Interviewer: What is the target, and where does the binder sit?

Designer: It is a sugar O-acetyltransferase from Mitsuokella, possibly just one domain. The site is an exposed strand and its neighbouring loops. All structures and outcomes here are computed, and none comes from an assay.

Interviewer: The target reads: MYDDMMNGEIYWPGDEELMKQQLDCIEKLYDYNATRPHEWEKRQKLLKEMLAEAGEDCYIEPPLHANWGGHHLHLGKQVYANYNLTAVDDGEIFIGDYTMIGPNVTLATPNHPLAPELREKGYQYNLPIRIGKNVWLGAGVIVVPASRSVTIRSSARAAS

The 87-residue starting minibinder reads: GEPIVLDDGSRTVDFETEGYRVRAEYEASRDEDDNLVILIVADLVDDDGDEKEVVAVVQVPPGALKDEDEVQDAIRAKVAEVIRQFR

The two are predicted to dock like this:
């Protein structure tokens, strides 16, 4: 199930082992969101433990909302996110160096299958989101993978 | 830098604001309440040649913007607002 989740395959998020792993990630996120305003060193330590990758000098204003606690969230260096970032990180999310994110931004990787019987059972699949370097995401922006949605599309790396 | 790109059929407007030369791509759609939703992806260059990208959204009630000129005015205002927020 985990490999399917990460490879963009249809999977059932209700799998018991998957849910256990997810809950462990969310426990760390709960601790992050419960920090006091002056506990900046604790916040930095928790970010490094929670996130798949965090470069130097990253900061996320609590509360962070993340289905997998940031376990699939990859930040370059000097990435800043304002209040109420929602990172639906069932799939991978990559944010390049120096990017700044306004309040109430949503980055959502999940999709529902076209087949109604799979959708009714709660099956899903994920596609990655990639945001480049030096991007300013305005307040309230919603980013979804390039293969769906009309709000904002992430792009593949242009440098290839 | 990896840019965010819009679908085919997007439009562009070039302008200067807040010390940047801006090339903004945008695409308009309607939400569930028939509001006009304008997605903006703007490339910014300052006088020193430093580059940034702004991603923003404008949402207005039906009929609030009467023509393309008013849409582009809203885009220019929103990009300036985002620049001031992060600068």
């Amino acid at each position: 199930m985990y490999d399917d989740m990460m490879n963009g395959e249809i999977y059932w998020p209700g799998d018991e082992e998957l849910m256990k792993q997810q809950l462990d990630c969310i426990e760390k996120l709960y601790d992050y969101n419960a920090t006091r305003p002056h506990e900046w060193e604790k916040r930095q330590k928790l970010l490094k433990e929670m996130l798949a990758e965090a470069g130097e000098d990253c900061y996320i204003e609590p509360p962070l909302h993340a289905n997998w606690g940031g376990h699939h969230l990859h930040l370059g260096k000097q990435v800043y996110a304002n209040y109420n970032l929602t990172a639906v990180d069932d799939g991978e999310i990559f944010i390049g160096d120096y990017t700044m994110i306004g309040p109430n931004v949503t980055l959502a990787t999940p999709n529902h299958p076209l087949a109604p019987e799979l959708r009714e059972k709660g099956y899903q699949y994920n596609l990655p989101i990639r945001i480049g370097k030096n991007v300013w995401l305005g307040a309230g922006v919603i980013v979804v993978p390039a293969s769906r949605s009309v709000t904002i599309r992430s792009s593949a790396r242009a440098a290839s | 830098g990896e840019p965010i790109v819009l679908d085919d059929g997007s439009r562009t407007v070039d302008f200067e604001t807040e010390g940047y030369r801006v090339r903004a791509e945008y695409e308009a759609s309607r939400d569930e309440d028939d509001n006009l939703v304008i997605l903006i992806v703007a490339d910014l260059v300052d006088d020193d040649g430093d580059e940034k990208e702004v991603v923003a959204v404008v949402q207005v009630p039906p009929g609030a913007l009467k023509d393309e000129d008013e849409v582009q005015d809203a885009i220019r205002a929103k990009v300036a607002e985002v620049i001031r927020q992060f600068r």

How do they meet?

Designer: On the binder's fourth strand, Glu53 and Val55 make backbone hydrogen bonds with the target's Asn134, Trp136 and Gly138. Lys52 and Val54 on that strand, and Ile83 on the binder's helix, touch target Trp136. Binder Phe86, also helical, lies against the target's Met100, Ile101, Gly102, Trp136 and Leu137.

Interviewer: Where does K52D/E53Y fall: stronger binder, weaker binder or no change?

Designer: A far weaker binder, by prediction. No reliable placement emerges, so there are no new contacts to read. Aspartate reverses the charge beside target Trp136 and tyrosine adds bulk by Val135. Either might upset the strand pairing.

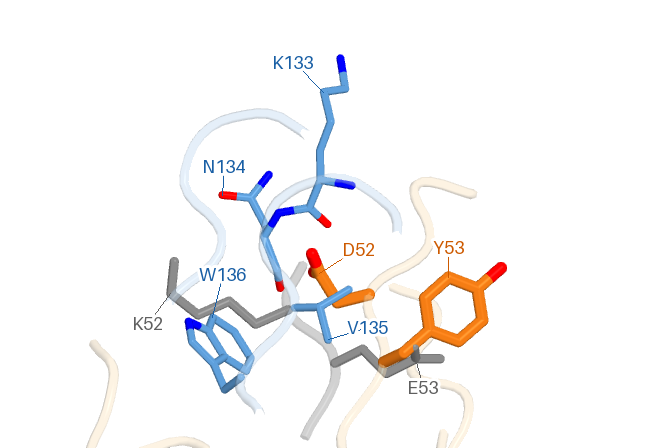
K52D/E53Y near target Asn134, Val135 and Trp136, with old side chains gray, new ones orange and target residues blue. Only one of the repeated predictions is pictured each time, with dashes for its possible hydrogen bonds; a bond that most other predictions lack is treated as absent in the text.

Interviewer: Would L39F/F86L strengthen the grip?

Designer: No, the predicted grip is far weaker. Binder Leu39, on the third strand, touches target Thr151 at the start, but this variant has no dependable pose. Leucine may underfill the patch that Phe86 covers, though the two changes can't be separated.

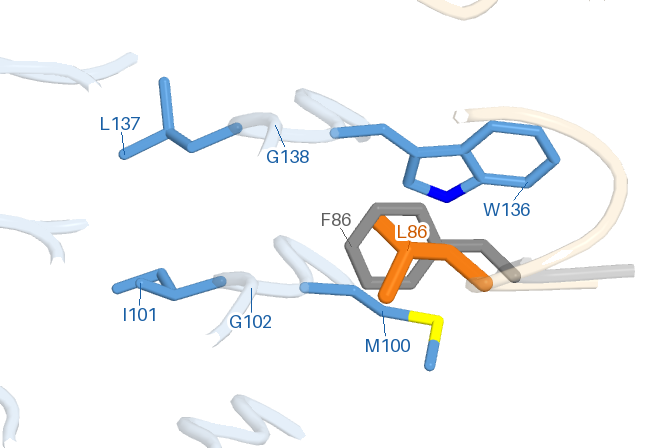
F86L beside target Met100, Ile101, Gly102 and Trp136.

Interviewer: Would E53L/Q85M bind less well than the starting design?

Designer: No, it is predicted to bind better, and becomes the reference. Leu53 keeps the backbone bonds and touches target Arg153 as well as Val135. On the helix, Met85 reaches target Pro103, where glutamine had no lasting contact. Both plausibly bury more nonpolar surface. The pose also shifts: binder Asp43 forms a salt bridge with Arg153, Leu44 meets Trp136, and Glu51 bonds to Ser155.

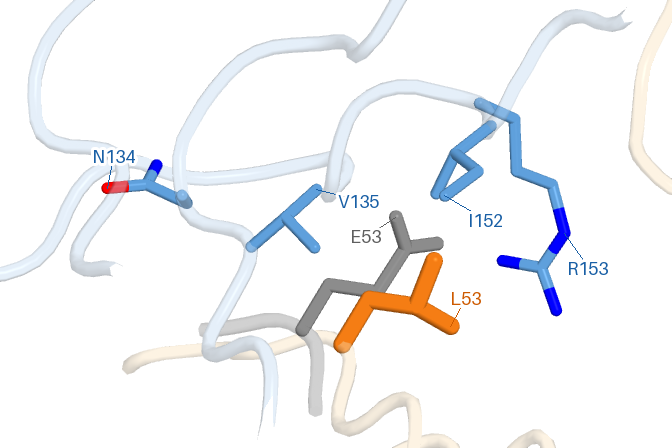
E53L with target Asn134, Val135 and Arg153.

Interviewer: Any binding benefit from E2L/V55T?

Designer: None, it's a large predicted liability. In the reference, the binder's loop residue Glu2 has a backbone bond with target Thr151, and Val55 rests against Leu137 and Ile152. The variant can't be placed with confidence. Threonine's hydroxyl may suit those nonpolar neighbours poorly, but Leu2 could contribute.

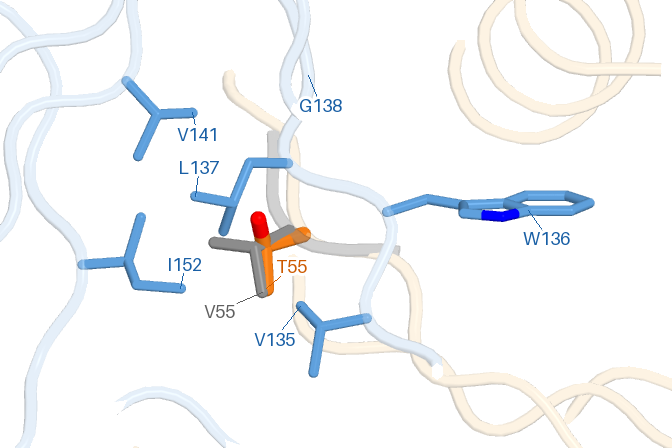
V55T among target Leu137, Val141 and Ile152.

Interviewer: How would you sort L53H/F86W?

Designer: As a much weaker binder in the model, with no trustworthy pose. Histidine brings a polar ring beside target Val135, and tryptophan may be too large for Phe86's place by Met100.

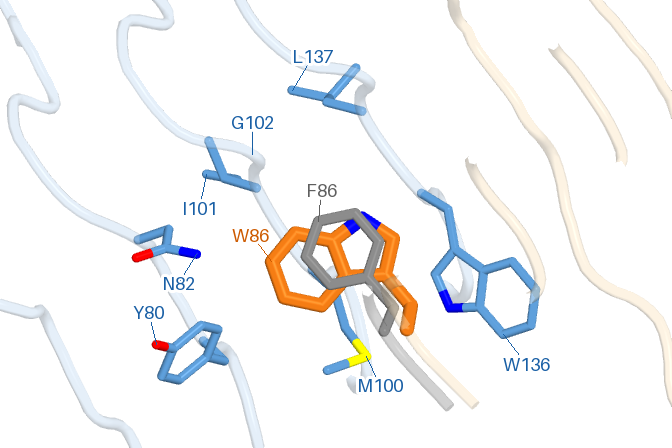
F86W near target Met100, Trp136 and Leu137.

Interviewer: Does V55F/M85L tighten the hold?

Designer: No, the computed hold is much looser. Phe55 keeps the backbone bonds and adds target Val135 and Val150 to its neighbours, while Leu85 only grazes Gly102 and Pro103. The binder shifts, gaining a Leu39 contact with Ile152 but losing Ile4's, along with the bonds to Arg153 and Ser155. The larger ring may displace it despite touching more.

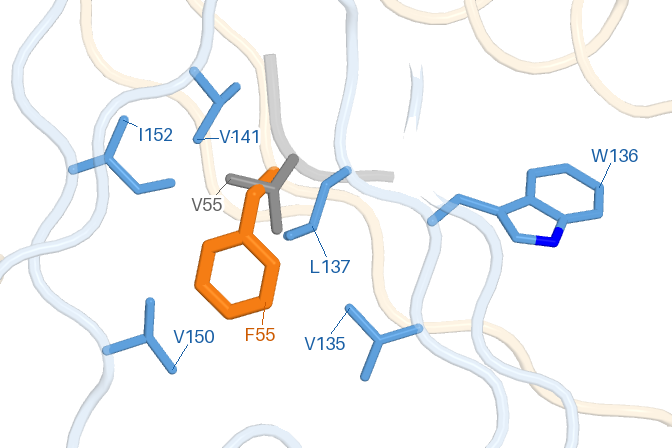
V55F with target Val135, Leu137, Val150 and Ile152.

Interviewer: Would L53I/I83L bind less well than the reference?

Designer: Yes, far less well, the prediction says. Ile53 keeps the strand pairing and target Val135 but loses Arg153, and Leu83 still touches Trp136. In the shifted pose, binder Glu51 bonds to Asn134 instead of Ser155, and the Asp43 and Leu44 contacts go. Both swaps only move a branch point, so shape may matter, but the contacts don't fully explain so large a drop.

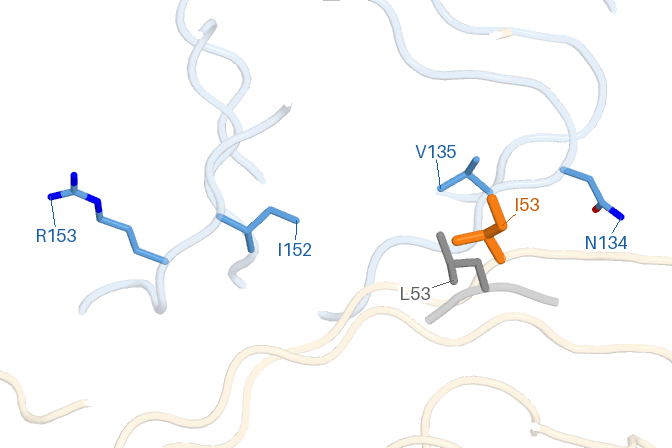
L53I beside target Val135 and Arg153.

Interviewer: Is anything gained from E2D?

Designer: No predicted benefit and no harm, so the reference stays. The shorter Asp2 loses the backbone bond with target Thr151. The pose shifts, giving up the Arg153 salt bridge and Glu51's contacts, while binder Val37 meets Ala156 and Leu39 meets Ser154. These peripheral contacts appear exchangeable.

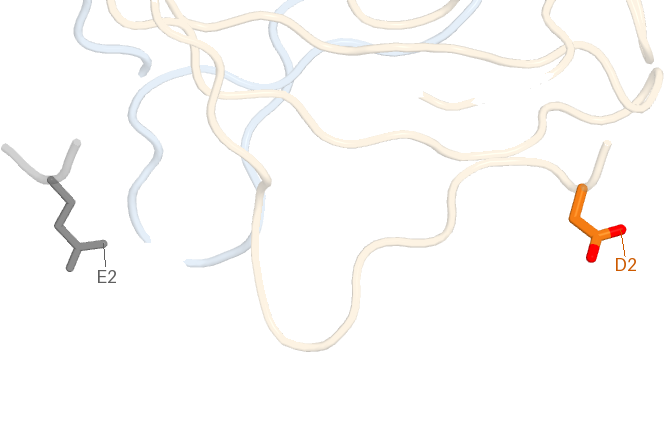
E2D, with the old binder laid onto the new pose and no target residue close enough to draw.

Interviewer: Stronger, weaker or unchanged for E2S/L44A?

Designer: A stronger predicted binder, and the new reference. Ser2 gives up target Thr151 and just brushes Arg130, while Ala44, on the third strand, leaves Trp136. As the pose shifts, binder Tyr20 on the second strand meets Trp136, and Lys52 hydrogen-bonds to Asn134. The Arg153 salt bridge and Glu51's contacts with Ser155 and Ala156 go. Smaller side chains may let the binder settle differently, though neither change can be credited alone.

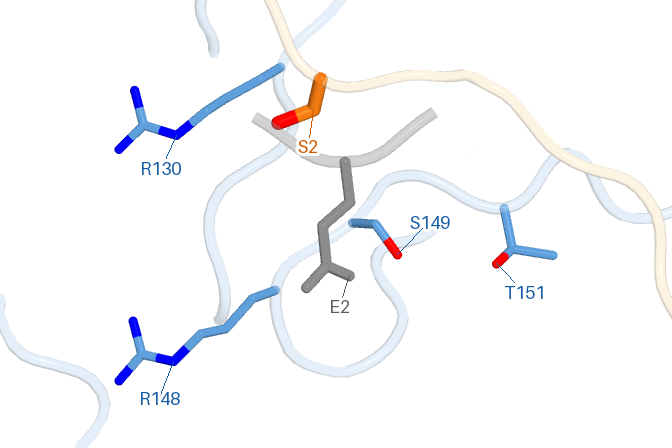
E2S near target Arg130 and Thr151.

Interviewer: Would D31W/I83K improve the grip?

Designer: No, it greatly weakens the modelled grip, leaving the pose uncertain. Binder Asp31, on the second strand, touches target Ala156 in the reference, and tryptophan could crowd that spot. Lysine puts a charge where Ile83 offers Trp136 a nonpolar face.

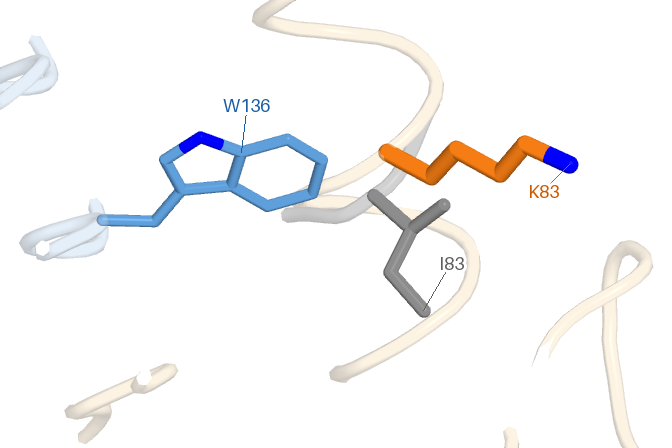
I83K beside target Trp136.

Interviewer: Does I4K/K52F bind less well than the reference?

Designer: Yes, it is expected to bind less well. The binder's loop residue Ile4 grazes target Val135 and Val150, whereas Lys4 has no stable partner. Phe52 lies against Pro128 and Arg130 in a different pose. Its ring can't make lysine's hydrogen bond to Asn134, which may help hold the binder in register.

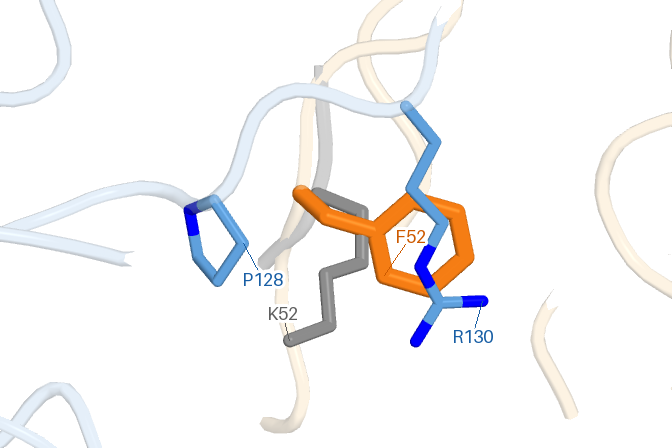
K52F with target Pro128 and Arg130, the old binder laid onto the new pose.

Interviewer: Any benefit from V54W?

Designer: None. It's a severe predicted liability, and this change stands alone. Binder Val54 touches target Trp136 from the middle of the paired strand, and with tryptophan no convincing complex forms. There probably isn't room for a second large ring.

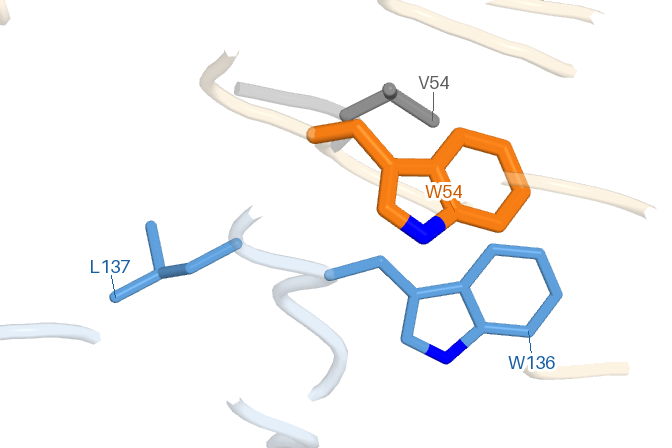
V54W near target Trp136 and Leu137, the variant laid onto the earlier design's pose.

Interviewer: Which bin takes S29R/L39F?

Designer: No change in predicted binding, so neither is kept. Binder position 29, on the second strand, has no lasting target contact with either residue. Phe39 keeps leucine's contact with target Ile152 and adds Thr151. That tolerance casts suspicion on F86L in the earlier pair, although the surrounding design differs.

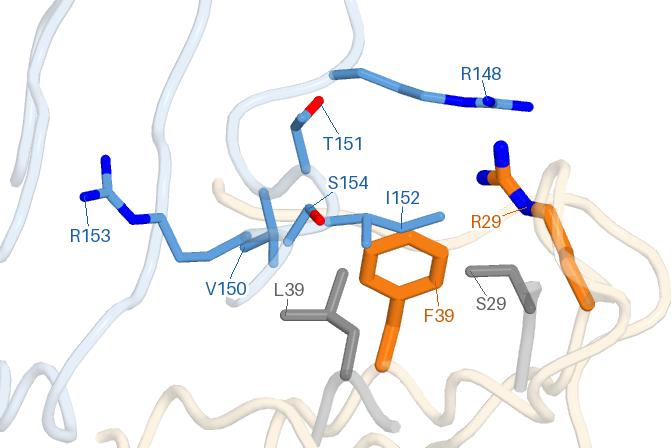
S29R/L39F with target Thr151 and Ile152.

Interviewer: Would I4V/S29V strengthen binding?

Designer: No, computed binding stays roughly where it was, as does the reference. The pose shifts, Val4 skims target Val150 but no longer Val135, and Val29 finds no partner. Such marginal positions probably contribute little.

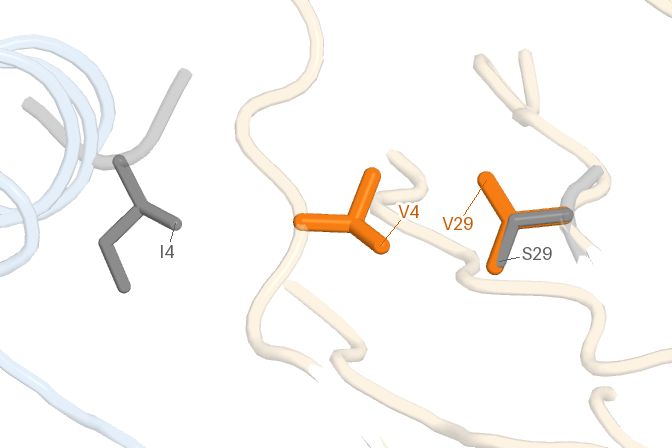
I4V/S29V, with the old binder laid onto the new pose and no target residue near enough to draw.

Interviewer: Would K52L/I83L fall short of the reference?

Designer: Yes, its predicted binding is far poorer, with no credible pose. Leucine can't replace Lys52's hydrogen bond to target Asn134, and Leu83 reshapes the surface against Trp136. Both variants containing I83L fare badly, but neither isolates it.

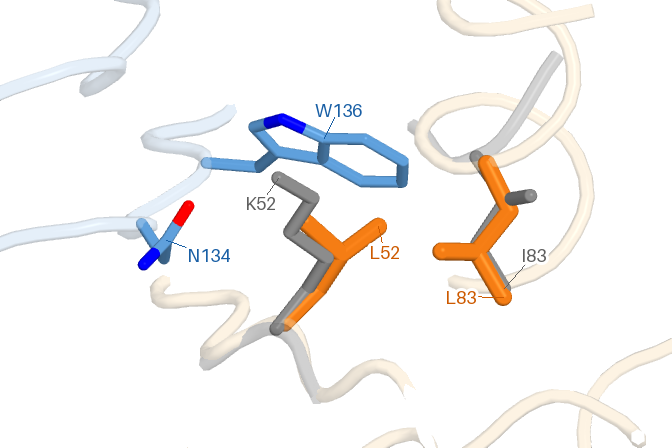
K52L/I83L near target Asn134 and Trp136, the variant laid onto the earlier design's pose.

Interviewer: Does S2A bring any benefit?

Designer: Neither benefit nor harm is predicted, and Ser2 stays. Alanine loses the faint contact with target Arg130, so the serine hydroxyl seems dispensable.

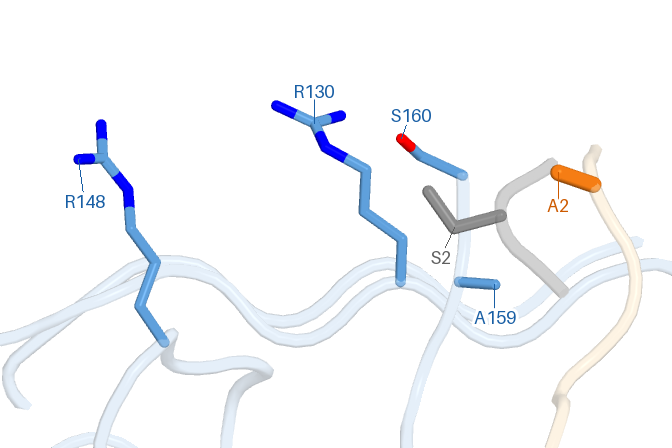
S2A near target Arg130 and Arg148.

Interviewer: Is E51D/F86M stronger, weaker or the same?

Designer: Much weaker, by prediction. Binder position 51, on the fourth strand, only brushes target Asn134 either way. Met86 keeps Met100, Ile101 and Trp136 but loses Gly102, and the shifted pose breaks Lys52's bond to Asn134. A flexible chain may fill this patch less well than a flat ring.

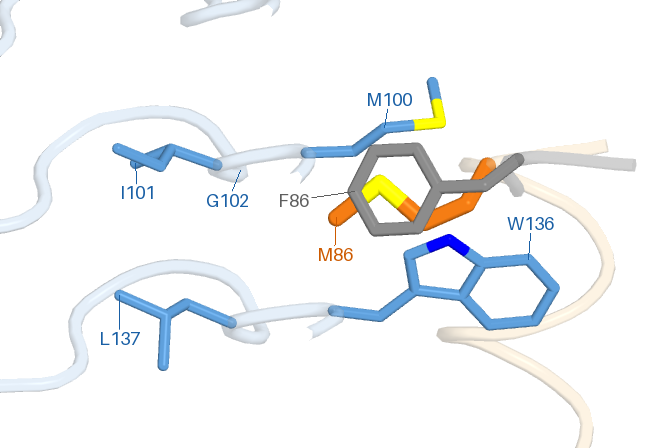
F86M with target Met100, Ile101, Gly102 and Trp136.

Interviewer: Would L39N strengthen the grip?

Designer: Yes, it strengthens predicted binding and becomes the reference. Leu39 rests against target Ile152, whereas Asn39, in a shifted pose, touches Ala156 and hydrogen-bonds to its backbone. This change stands alone, and the likely reason is that an amide can satisfy exposed loop backbone as leucine and phenylalanine cannot.

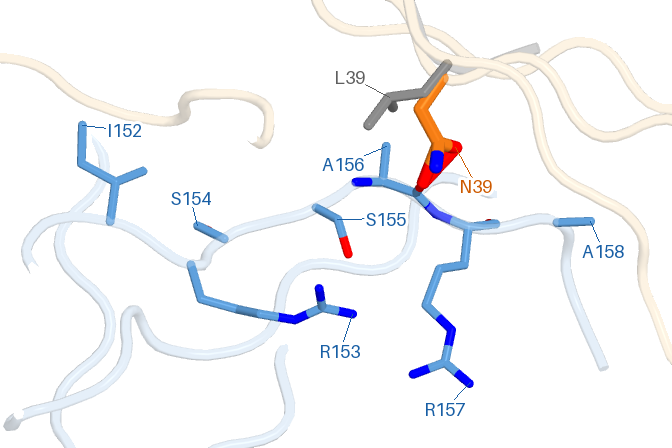
L39N with target Ile152 and Ala156.

Interviewer: Which design comes out best overall?

Designer: That one, carrying E2S/L39N/L44A/E53L/Q85M. It is predicted to bind far better than the start, with a confidently modelled interface.

Its sequence is: GSPIVLDDGSRTVDFETEGYRVRAEYEASRDEDDNLVINIVADAVDDDGDEKLVVAVVQVPPGALKDEDEVQDAIRAKVAEVIRMFR

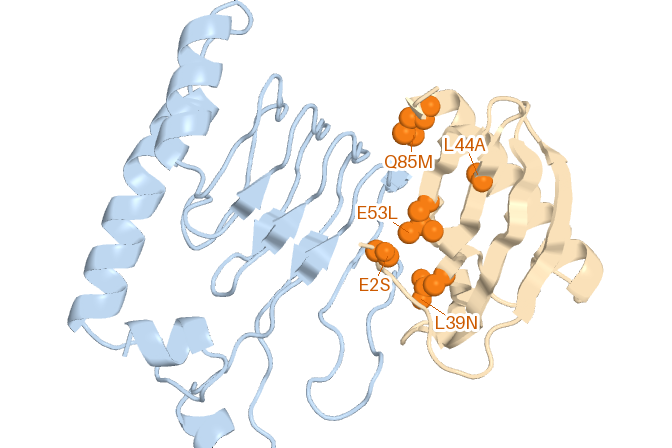
The whole final complex, with the target pale blue, the binder pale orange and side chains that differ from the start as orange spheres.

Interviewer: So what does this target want from a binder?

Designer: The predictions favor a strand that pairs with target Asn134, Trp136 and Gly138 through binder positions 53 and 55. They favor leucine at 53 against Val135, and compact valine at 55 against Leu137 and Val141. Around target Trp136 they favor binder Tyr20, Ile83 and Lys52, whose amine also bonds to Asn134. Phe86 covers the patch from Met100 to Gly102, and Asn39 supplies a polar partner for the Ala156 backbone. Met85 and the small Ala44 also belong to improved variants, though only in pairs.

The clearest thing to avoid is a bulky ring at 54. Every variant replacing Lys52, Val55, Ile83 or Phe86 is also predicted to bind worse, although each carries a second change. Binder positions 2 and 29 look tolerant, while the centre seems to need closely fitted side chains, where even a conservative swap is risky.